# Refining a nanobody against a DUF4240 domain-containing protein

The target was a bacterial DUF4240 domain-containing protein.

Target sequence: MSPQIESIKNLFSELFAKLMAFCLEEDFLQDLGESLEVFYNLQEGEEYEFEPTEEFLFLSWFMLDDCDAEGNSLIDEFVRIYTDELSLQEMQVCQALKETNLTLLQIKGAVPGVSMHLKDVFLGEEFDVTESVGSEGVAENSLLFTRVLRLGEVRFLVGAGIFLDPSVMEPLTQFVTDQFKQDCEDGHHMSFKEFLKNNGELINWWIRAYEKGELFEDGPEDGDPTPKQPEGDNPGGGDNKPLVTC

Starting nanobody, numbered sequentially along the chain: QVQLVESGGGLVQAGGSLRLSCTASGRSPSILLMAWFRQAPGKERDRVSAIAFILSWKWYHDSVKGRFTISRDNAKNTVYLQMNSLKPEDTAVYYCAAYLPGKREKEEEEYYWGQGTQVTVSS

Structure prediction before any mutation:
């Protein structure tokens, strides 16, 4: 790893520790609890059991994607409050973090202990990430649910993700795509990338339902993890819009 | 319905060590974070250290970094505060606190508090 890449990675790690300390301040603990219920789709009376290996996805979503009552994410508040204390490089990392989204990545190849070659299943981009631990023992075409940070020419995974069997790629992508089409039919006009940014918890909802064996018995209305069919009027098909656009 | 029981306080000479423990008991909703606060005579209650149950994320007040270590028993709602290199300035009543989400019964209490345990560091 070059000295410049190692320096950037160290800056990110130190900044992320500051973000973690910020999100655990008393002012945000109520929001943290409420957001936990949303991300994990907890029913009334259901308690979340903390699983350290998967909690990084929630925390990144909470800090970067989830919004408060005013429409601001926690990283927006952090930058606003600490603007005079953040270096130019730290501001650039914060901006890059704000632009990330949770996504599904297909593992196209790996150099164990060094890197992975990934394809974003939704957005189609292919790239390498620098990853020493996560590149060990991965199966080709396995899926990874996580977040990618891009800083200049280098990409890193933001925390650990969830590895998934290749067989879930089609039903999971179909579910997310169907939710995007429904959102378009409801009048929300956003790109697919913006949809993923605003709705990353839907991926987690599907994965949890899949792991519980709940996807195929009750249909979309009861667990809402199964891809929906368009209603009788098919506005997406009749108006020549691409599948991933409104 | 959450009860917090602290132990481990006492009298110690400067440079010495103490280990505080706190166990949450009773039926409770998910605890998000446990913390140690301290209050010296004539001073406000200040947060000394905290551990969030998510990722076991640890926080320390600057005045105790490098000297105090918070830890958690993963199988139980128990946290510990290992206090090393104690100074007379660390003399205070130490309180364990637990933060629970506000969606359970509509109580105003954001923290549940222990009874406190006295720590006295003689010079």
């Amino acid at each position: 790893m070059s000295p410049q890449i190692e320096s950037i990675k160290n800056l990110f790690s130190e900044l992320f520790a500051k973000l973690m300390a910020f999100c655990l301040e008393e002012d945000f603990l109520q929001d943290l609890g409420e957001s936990l219920e949303v991300f994990y789709n907890l029913q009334e009376g259901e308690e979340y059991e903390f699983e350290p290996t998967e909690e990084f996805l929630f925390l990144s979503w909470f800090m970067l994607d989830d919004c408060d009552a005013e429409g601001n994410s926690l990283i927006d508040e952090f930058v606003r409050i600490y603007t005079d204390e953040l270096s130019l490089q730290e501001m650039q990392v914060c901006q890059a973090l704000k632009e990330t989204n949770l996504t599904l990545l297909q593992i196209k190849g790996a150099v164990p202990g060094v890197s992975m070659h990934l394809k974003d299943v939704f957005l189609g981009e292919e790239f390498d990430v620098t990853e020493s631990v996560g590149s060990e023992g991965v199966a080709e075409n396995s899926l990874l649910f996580t977040r990618v940070l891009r800083l200049g020419e280098v990409r890193f995974l933001v925390g650990a993700g969830i590895f998934l069997d290749p067989s879930v790629m089609e039903p999971l992508t179909q579910f997310v795509t169907d939710q995007f089409k429904q959102d378009c039919e409801d009048g929300h006009h956003m790109s697919f990338k913006e949809f993923l940014k605003n709705n990353g918890e839907l991926i987690n909802w599907w994965i949890r339902a899949y792991e519980k064996g709940e996807l195929f018995e009750d249909g979309p209305e009861d667990g809402d993890p199964t891809p929906k069919q368009p209603e009788g009027d098919n506005p997406g098909g009749g108006d020549n819009k691409p599948l991933v656009t409104c | 319905q959450v009860q917090l029981v602290e132990s481990g306080g006492g009298l110690v000479q400067a440079g010495g060590s103490l280990r505080l423990s706190c166990t949450a008991s009773g039926r409770s909703p998910s605890i998000l974070l446990m913390a140690w606060f301290r209050q010296a005579p004539g001073k406000e209650r200040d947060r000394v250290s905290a551990i969030a149950f998510i990722l076991s994320w640890k926080w320390y007040h600057d005045s105790v970094k490098g000297r105090f270590t918070i830890s958690r028993d993963n199988a139980k709602n128990t946290v510990y505060l290992q206090m090393n290199s104690l100074k007379p300035e660390d003399t205070a009543v130490y309180y364990c606190a637990a933060y629970l989400p506000g969606k359970r019964e509509k109580e105003e209490e954001e923290y549940y508090w222990g009874q406190g345990t006295q720590v006295t560091v003689s010079s």

All structures and binding effects described here were predicted by computation, not measured at the bench.

## Round 1: Lys103 to Val

Changing Lys103 to Val in the nanobody's CDR3 loop left predicted affinity about the same. The lysine had only grazed target Gln30 and Glu37, and valine found no steady partner. The starting design remained the running best.

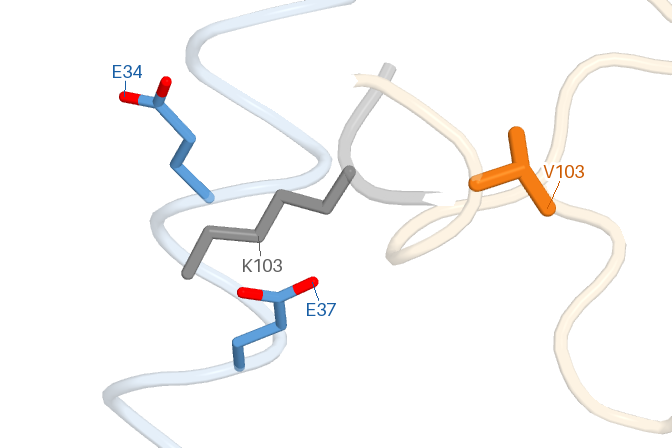
Lys103 to Val near target Glu34 and Glu37, with the old side chain gray, the new one orange and target residues blue. In every panel, a dashed line is a polar contact in that particular model; a bond that most other predictions lack is treated as absent in the text.

## Round 2: Ile54 to Met

With Ile54 to Met in CDR2, the modelled interface improved. Both side chains lay against target Phe50, Glu55, Phe58 and Leu59, but methionine reached target Leu24 in place of Leu32. Its flexible, unbranched chain may have fitted this largely hydrophobic patch better. The variant became the running best.

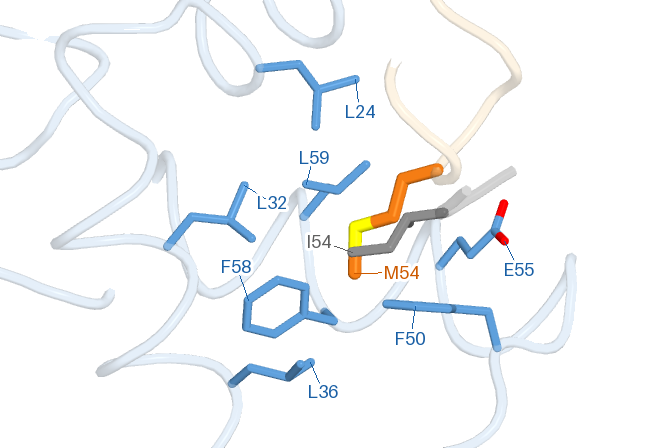
Ile54 to Met among target Leu24, Leu32, Phe50, Glu55, Phe58 and Leu59.

## Round 3: Phe53 to Arg and Tyr111 to His

Phe53 to Arg in CDR2, combined with Tyr111 to His in CDR3, was expected to reduce affinity sharply. Phe53 had brushed target Glu55, while Tyr111 had rested against target Glu26 and hydrogen-bonded to it. The variant could not be placed reliably on the target, and neither substitution could be singled out. Both were discarded.

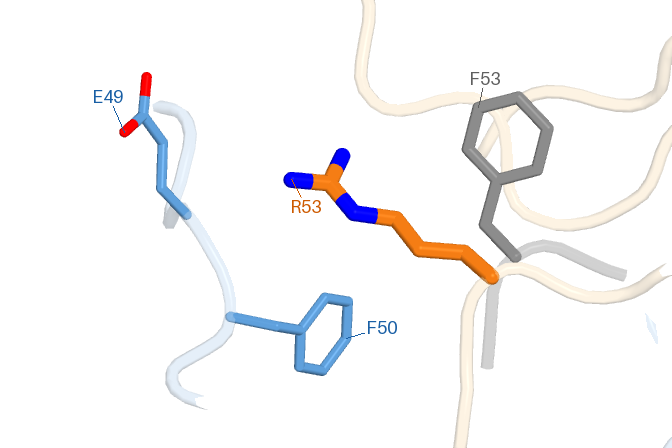
Phe53 to Arg beside target Glu49 and Phe50.

## Round 4: Met54 to Ile and Leu55 to Thr

After Met54 to Ile and Leu55 to Thr in CDR2, predicted affinity was far lower, and the binding geometry was uncertain. Leu55 had contacted target Met20, Leu24, Phe56 and Leu59, with a backbone hydrogen bond to Glu55. Because the starting design had accommodated Ile54, the smaller, more polar threonine was the likelier cause. The running best was unchanged.

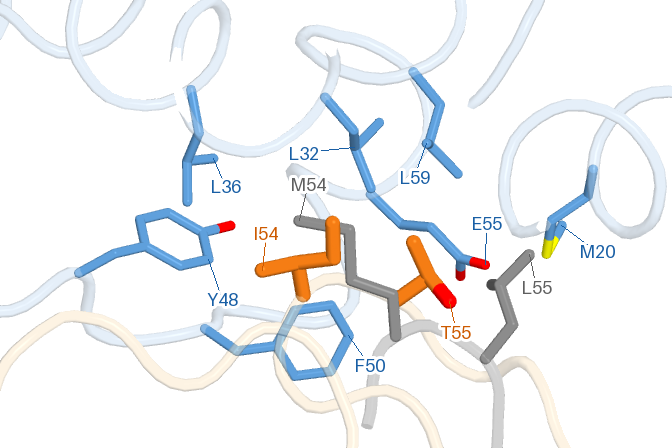
Met54 to Ile and Leu55 to Thr near target Met20, Phe50, Glu55 and Leu59.

## Round 5: Pro29 to Ser

Pro29 to Ser in CDR1 made little difference to predicted affinity. Proline had skimmed target Glu47, whereas Ser29 and its neighbour Ser30 both hydrogen-bonded to it. Such bonds may merely have replaced bonds to water. The substitution was not kept.

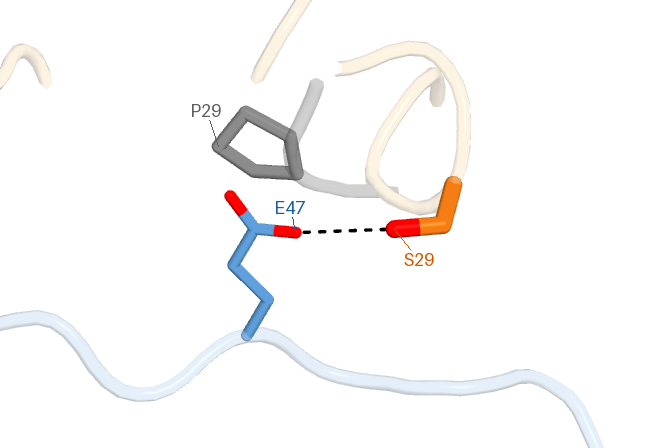
Pro29 to Ser beside target Glu47, with the old binder laid onto the new pose.

## Round 6: Lys103 to Val

Lys103 to Val, now alongside Met54, was expected to give a weaker binder. A faint contact with target Gln30 gave way to one with Glu37. Elsewhere, binder Tyr111 lost its hydrogen bond to target Glu26, perhaps outweighing new contacts from binder Leu55 and Tyr99. The running best retained lysine.

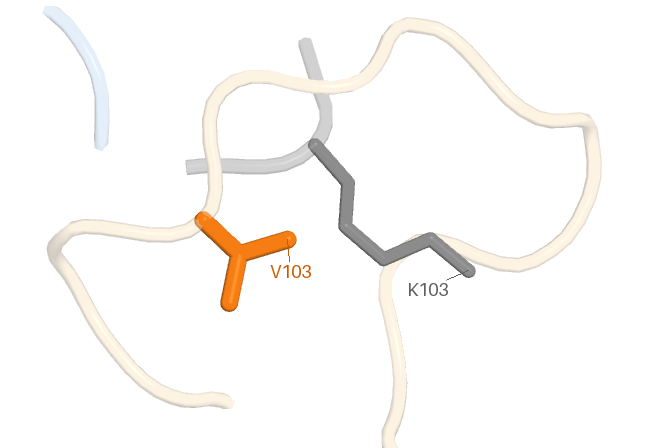
Lys103 to Val, with no target residue close enough to be drawn.

## Round 7: Leu32 to Ile

When Leu32 to Ile was introduced in CDR1, the modelled interface deteriorated severely. The leucine had nestled against the target's own Leu32, and the variant had no dependable binding geometry. Isoleucine is similarly hydrophobic but branches closer to the backbone, which suggested that shape mattered here. Leucine stayed.

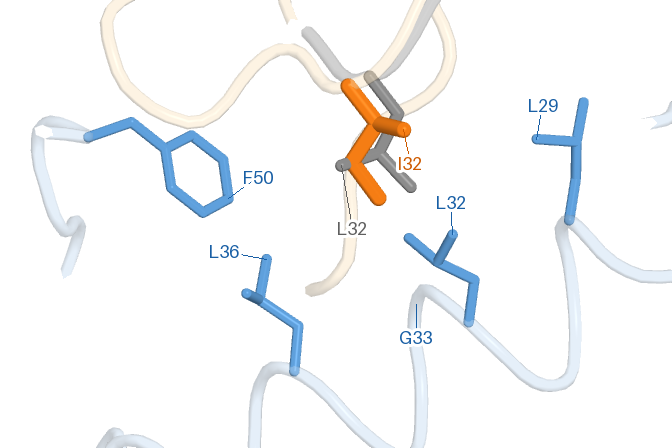
Binder Leu32 to Ile among target Leu29, Leu32, Gly33, Leu36 and Phe50.

## Round 8: Pro101 to Leu and Lys103 to Val

Together, Pro101 to Leu and Lys103 to Val in CDR3 were expected to enhance affinity. Proline had covered only target Gly33, while leucine extended along that helix to Leu36 and Glu37. Position 103 still hardly met target Gln30, and the contact between the two Leu32 residues loosened. Since valine alone had been unfavorable in the same background, the gain probably came from leucine filling the space over the glycine. Both substitutions entered the running best.

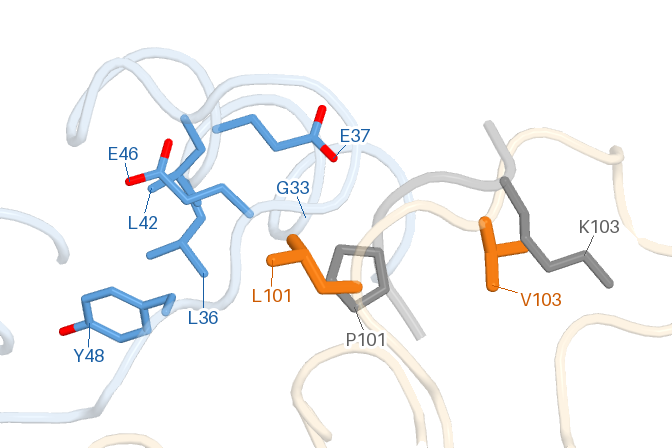
Pro101 to Leu and Lys103 to Val near target Gly33, Leu36 and Glu37.

## Round 9: Trp57 to Asp and Arg104 to Asn

Trp57 to Asp in CDR2 and Arg104 to Asn in CDR3 left predicted affinity essentially level. Position 57 traded target Leu24 for Met20, and the salt bridge from Arg104 to target Glu37 disappeared, as did the contacts of binder Tyr111 with target Glu26. New contacts from binder Phe37, Arg47 and Trp59 may have compensated. Neither substitution was retained.

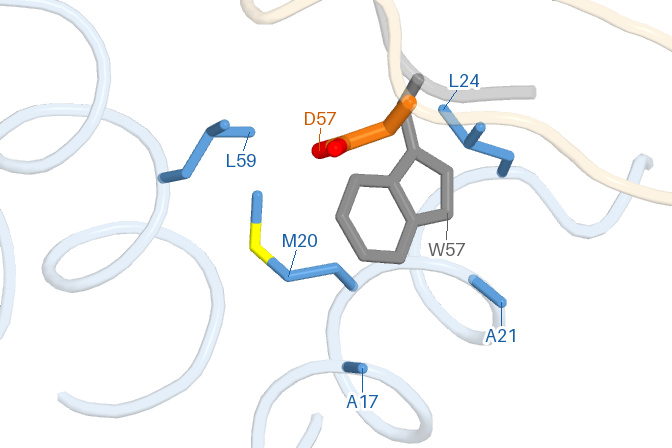
Trp57 to Asp near target Ala17, Met20, Ala21, Leu24 and Leu59.

## Round 10: Ala52 to Leu and Leu55 to Thr

The variant carrying Ala52 to Leu and Leu55 to Thr in CDR2 was expected to be a stronger binder, and became the running best. The nanobody shifted on the target. Leu52 kept alanine's contact with target Leu24 and added Leu59, while position 55 moved from target Phe56 and Leu59 to lie against Phe50 and Glu55.

Binder Trp57 gained a hydrogen bond to target Glu55, and framework Arg47 gained one to the backbone of target Leu24, although binder Phe53 and Met54 lost some packing. Leu52 may have replaced the hydrophobic bulk removed at position 55, which would explain the contrast with round 4, but it was never tested alone.

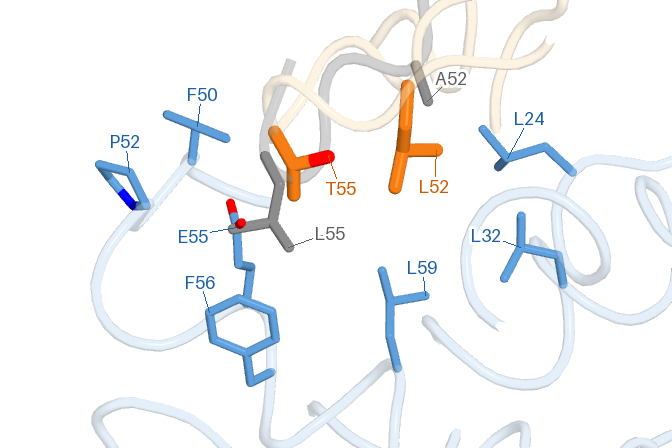
Ala52 to Leu and Leu55 to Thr among target Leu24, Phe50, Glu55, Phe56 and Leu59.

## Round 11: Pro29 to Ser

Repeating Pro29 to Ser in CDR1 had no appreciable effect on predicted affinity. Proline had lacked a steady partner, and serine again hydrogen-bonded to target Glu47, but binder Trp59 lost its packing against target Glu25. The running best kept proline.

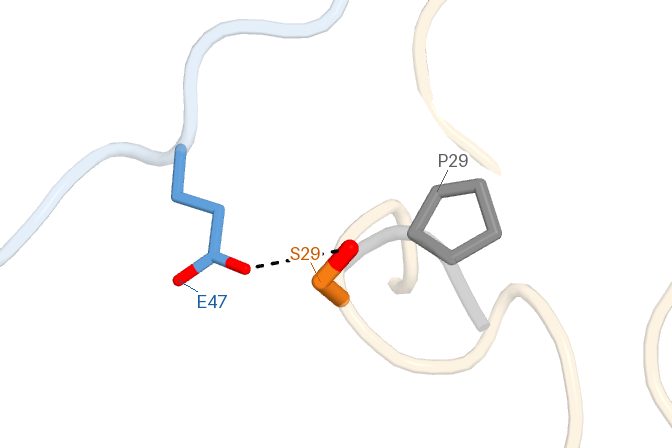
Pro29 to Ser beside target Glu47.

## Round 12: Tyr99 to Gly

With Tyr99 to Gly in CDR3, predicted affinity was much lower. Tyrosine had leaned on target Leu29 and hydrogen-bonded to the backbone of Gln30, whereas glycine scarcely reached Leu29. Binder Phe37, Arg47 and Leu52 also lost contacts, and gains by Trp57 and Tyr111 apparently could not compensate. The substitution was dropped.

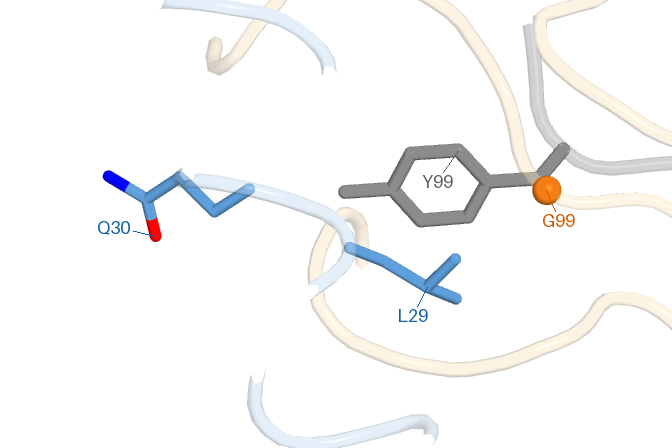
Tyr99 to Gly beside target Leu29 and Gln30.

## Round 13: Ser30 to Asn and Tyr99 to Glu

Ser30 to Asn in CDR1 and Tyr99 to Glu in CDR3 were jointly expected to reduce affinity. Where serine had made only glancing contacts, asparagine met target Glu47 and hydrogen-bonded to the backbone of Glu46. Glu99 still touched target Leu29 but lacked the bond to Gln30, and binder Trp59 lost its bond to target Glu25. Those losses, or added negative charge near an acidic surface, may have been responsible. Neither substitution went forward.

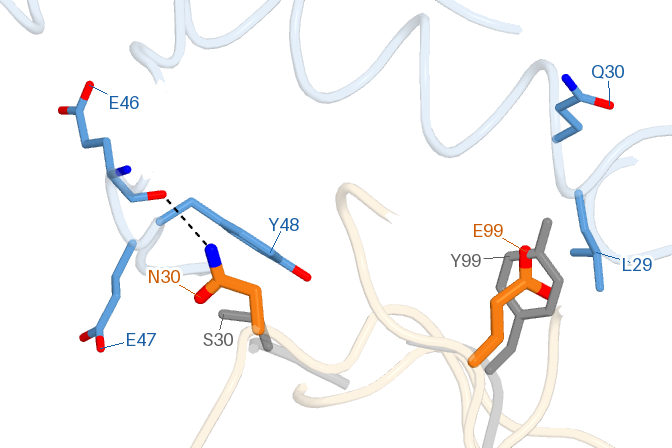
Ser30 to Asn and Tyr99 to Glu with target Leu29, Gln30, Glu46, Glu47 and Tyr48.

## Round 14: Leu32 to Phe and Met54 to Tyr

Following Leu32 to Phe in CDR1 and Met54 to Tyr in CDR2, the modelled interface deteriorated greatly. Phe32 pressed against target Leu32 and Phe50, replacing leucine's light contacts, and Tyr54 met target Phe50 as methionine had. The nanobody shifted, however, and its Trp59 lost the hydrogen bond to target Glu25. One or both rings may have been too bulky, and the pair was rejected.

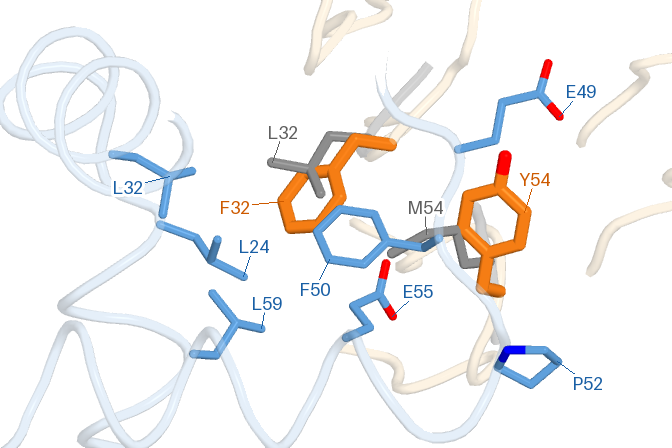
Leu32 to Phe and Met54 to Tyr near target Leu32 and Phe50, with the old binder laid onto the new pose.

## Round 15: Phe53 to Val

Phe53 to Val in CDR2 left predicted affinity about where it was. The ring had only grazed target Phe50, and valine similarly grazed Tyr48, suggesting that this position contributed little by then. The running best stood.

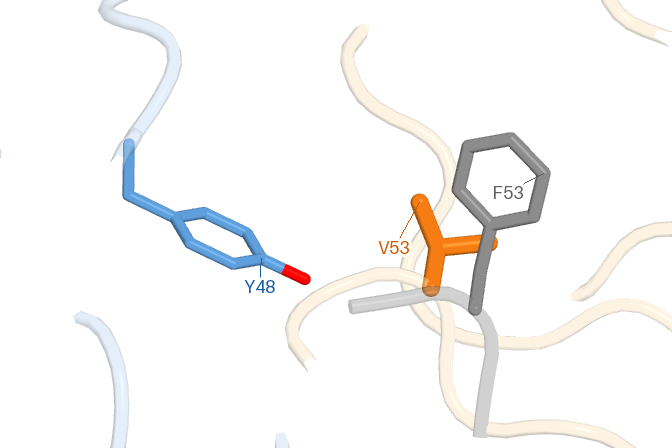
Phe53 to Val beside target Tyr48.

## Round 16: Tyr111 to Trp

A nanobody with Tyr111 to Trp in CDR3 was expected to bind about as well as the running best. Tyrosine had lightly touched target Glu26 and Leu29. The larger ring settled against Leu29 without evident benefit and was not adopted.

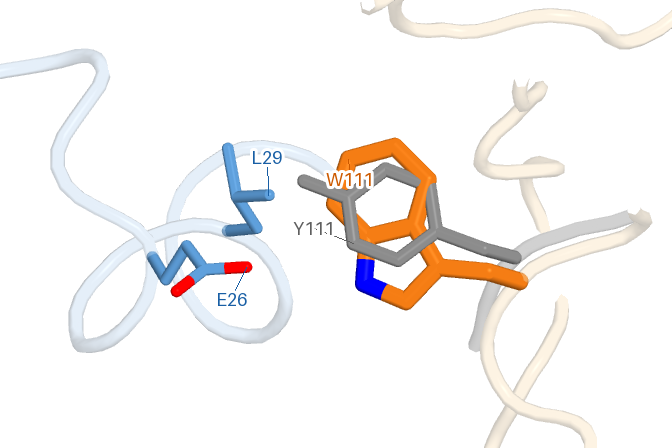
Tyr111 to Trp near target Glu26 and Leu29.

## Round 17: Lys58 to Thr

After Lys58 to Thr in CDR2, predicted affinity was higher, and the substitution was kept. Both residues made only marginal contact with target Ala21 and Leu24, so their own contacts did not explain the gain. Binder Leu52 newly reached target Phe50, possibly through a small adjustment of the loop.

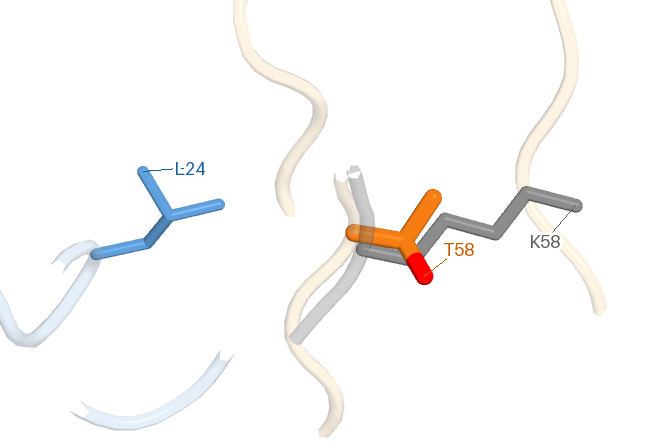
Lys58 to Thr beside target Leu24.

## The resulting design and what the target favors

Round 17 gave the best design overall, which was expected to be a far stronger binder than the starting nanobody and had a confidently modelled interface. It carried Ala52 to Leu, Ile54 to Met, Leu55 to Thr, Lys58 to Thr, Pro101 to Leu and Lys103 to Val.

Final sequence: QVQLVESGGGLVQAGGSLRLSCTASGRSPSILLMAWFRQAPGKERDRVSAILFMTSWTWYHDSVKGRFTISRDNAKNTVYLQMNSLKPEDTAVYYCAAYLLGVREKEEEEYYWGQGTQVTVSS

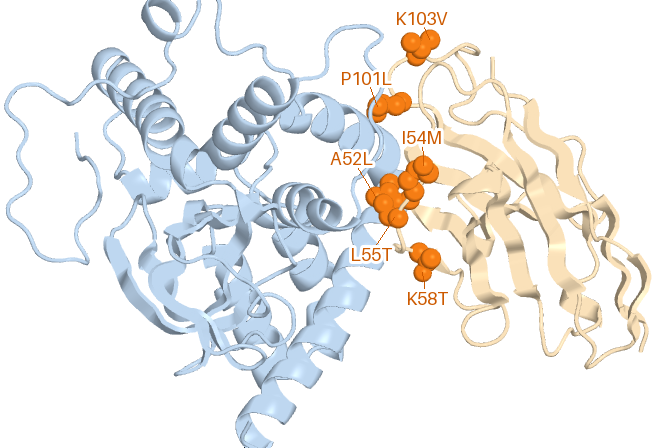
The final complex, with the target pale blue, the binder pale orange and side chains that differ from the start as orange spheres.

The predictions favored aliphatic side chains against the target's hydrophobic surface. Binder Leu52 covered target Leu24, Phe50 and Leu59, binder Leu33 met target Leu24 and Leu29, and binder Leu32 met target Leu32. Binder Leu101 spanned target Gly33, Leu36 and Glu37. Threonine was favored at binder position 58, but at 55 only in the company of Leu52.

The favored interface also used large side chains that could both pack and hydrogen-bond. Binder Tyr99 engaged target Leu29 and Gln30, while binder Trp57 lay among target Phe16, Met20, Phe56 and Leu59 and bonded to Glu55. Binder Trp59 and Arg47 bonded to target Glu25 and the Leu24 backbone, respectively.

The predictions argued against removing the binder's Tyr99 ring, placing isoleucine at position 32, or putting aromatic rings at 32 and 54 together. They also disfavored pairing Arg53 with His111. Extra hydrogen bonds to target Glu47 brought no predicted gain, so well-fitted hydrophobic packing appeared the more productive route.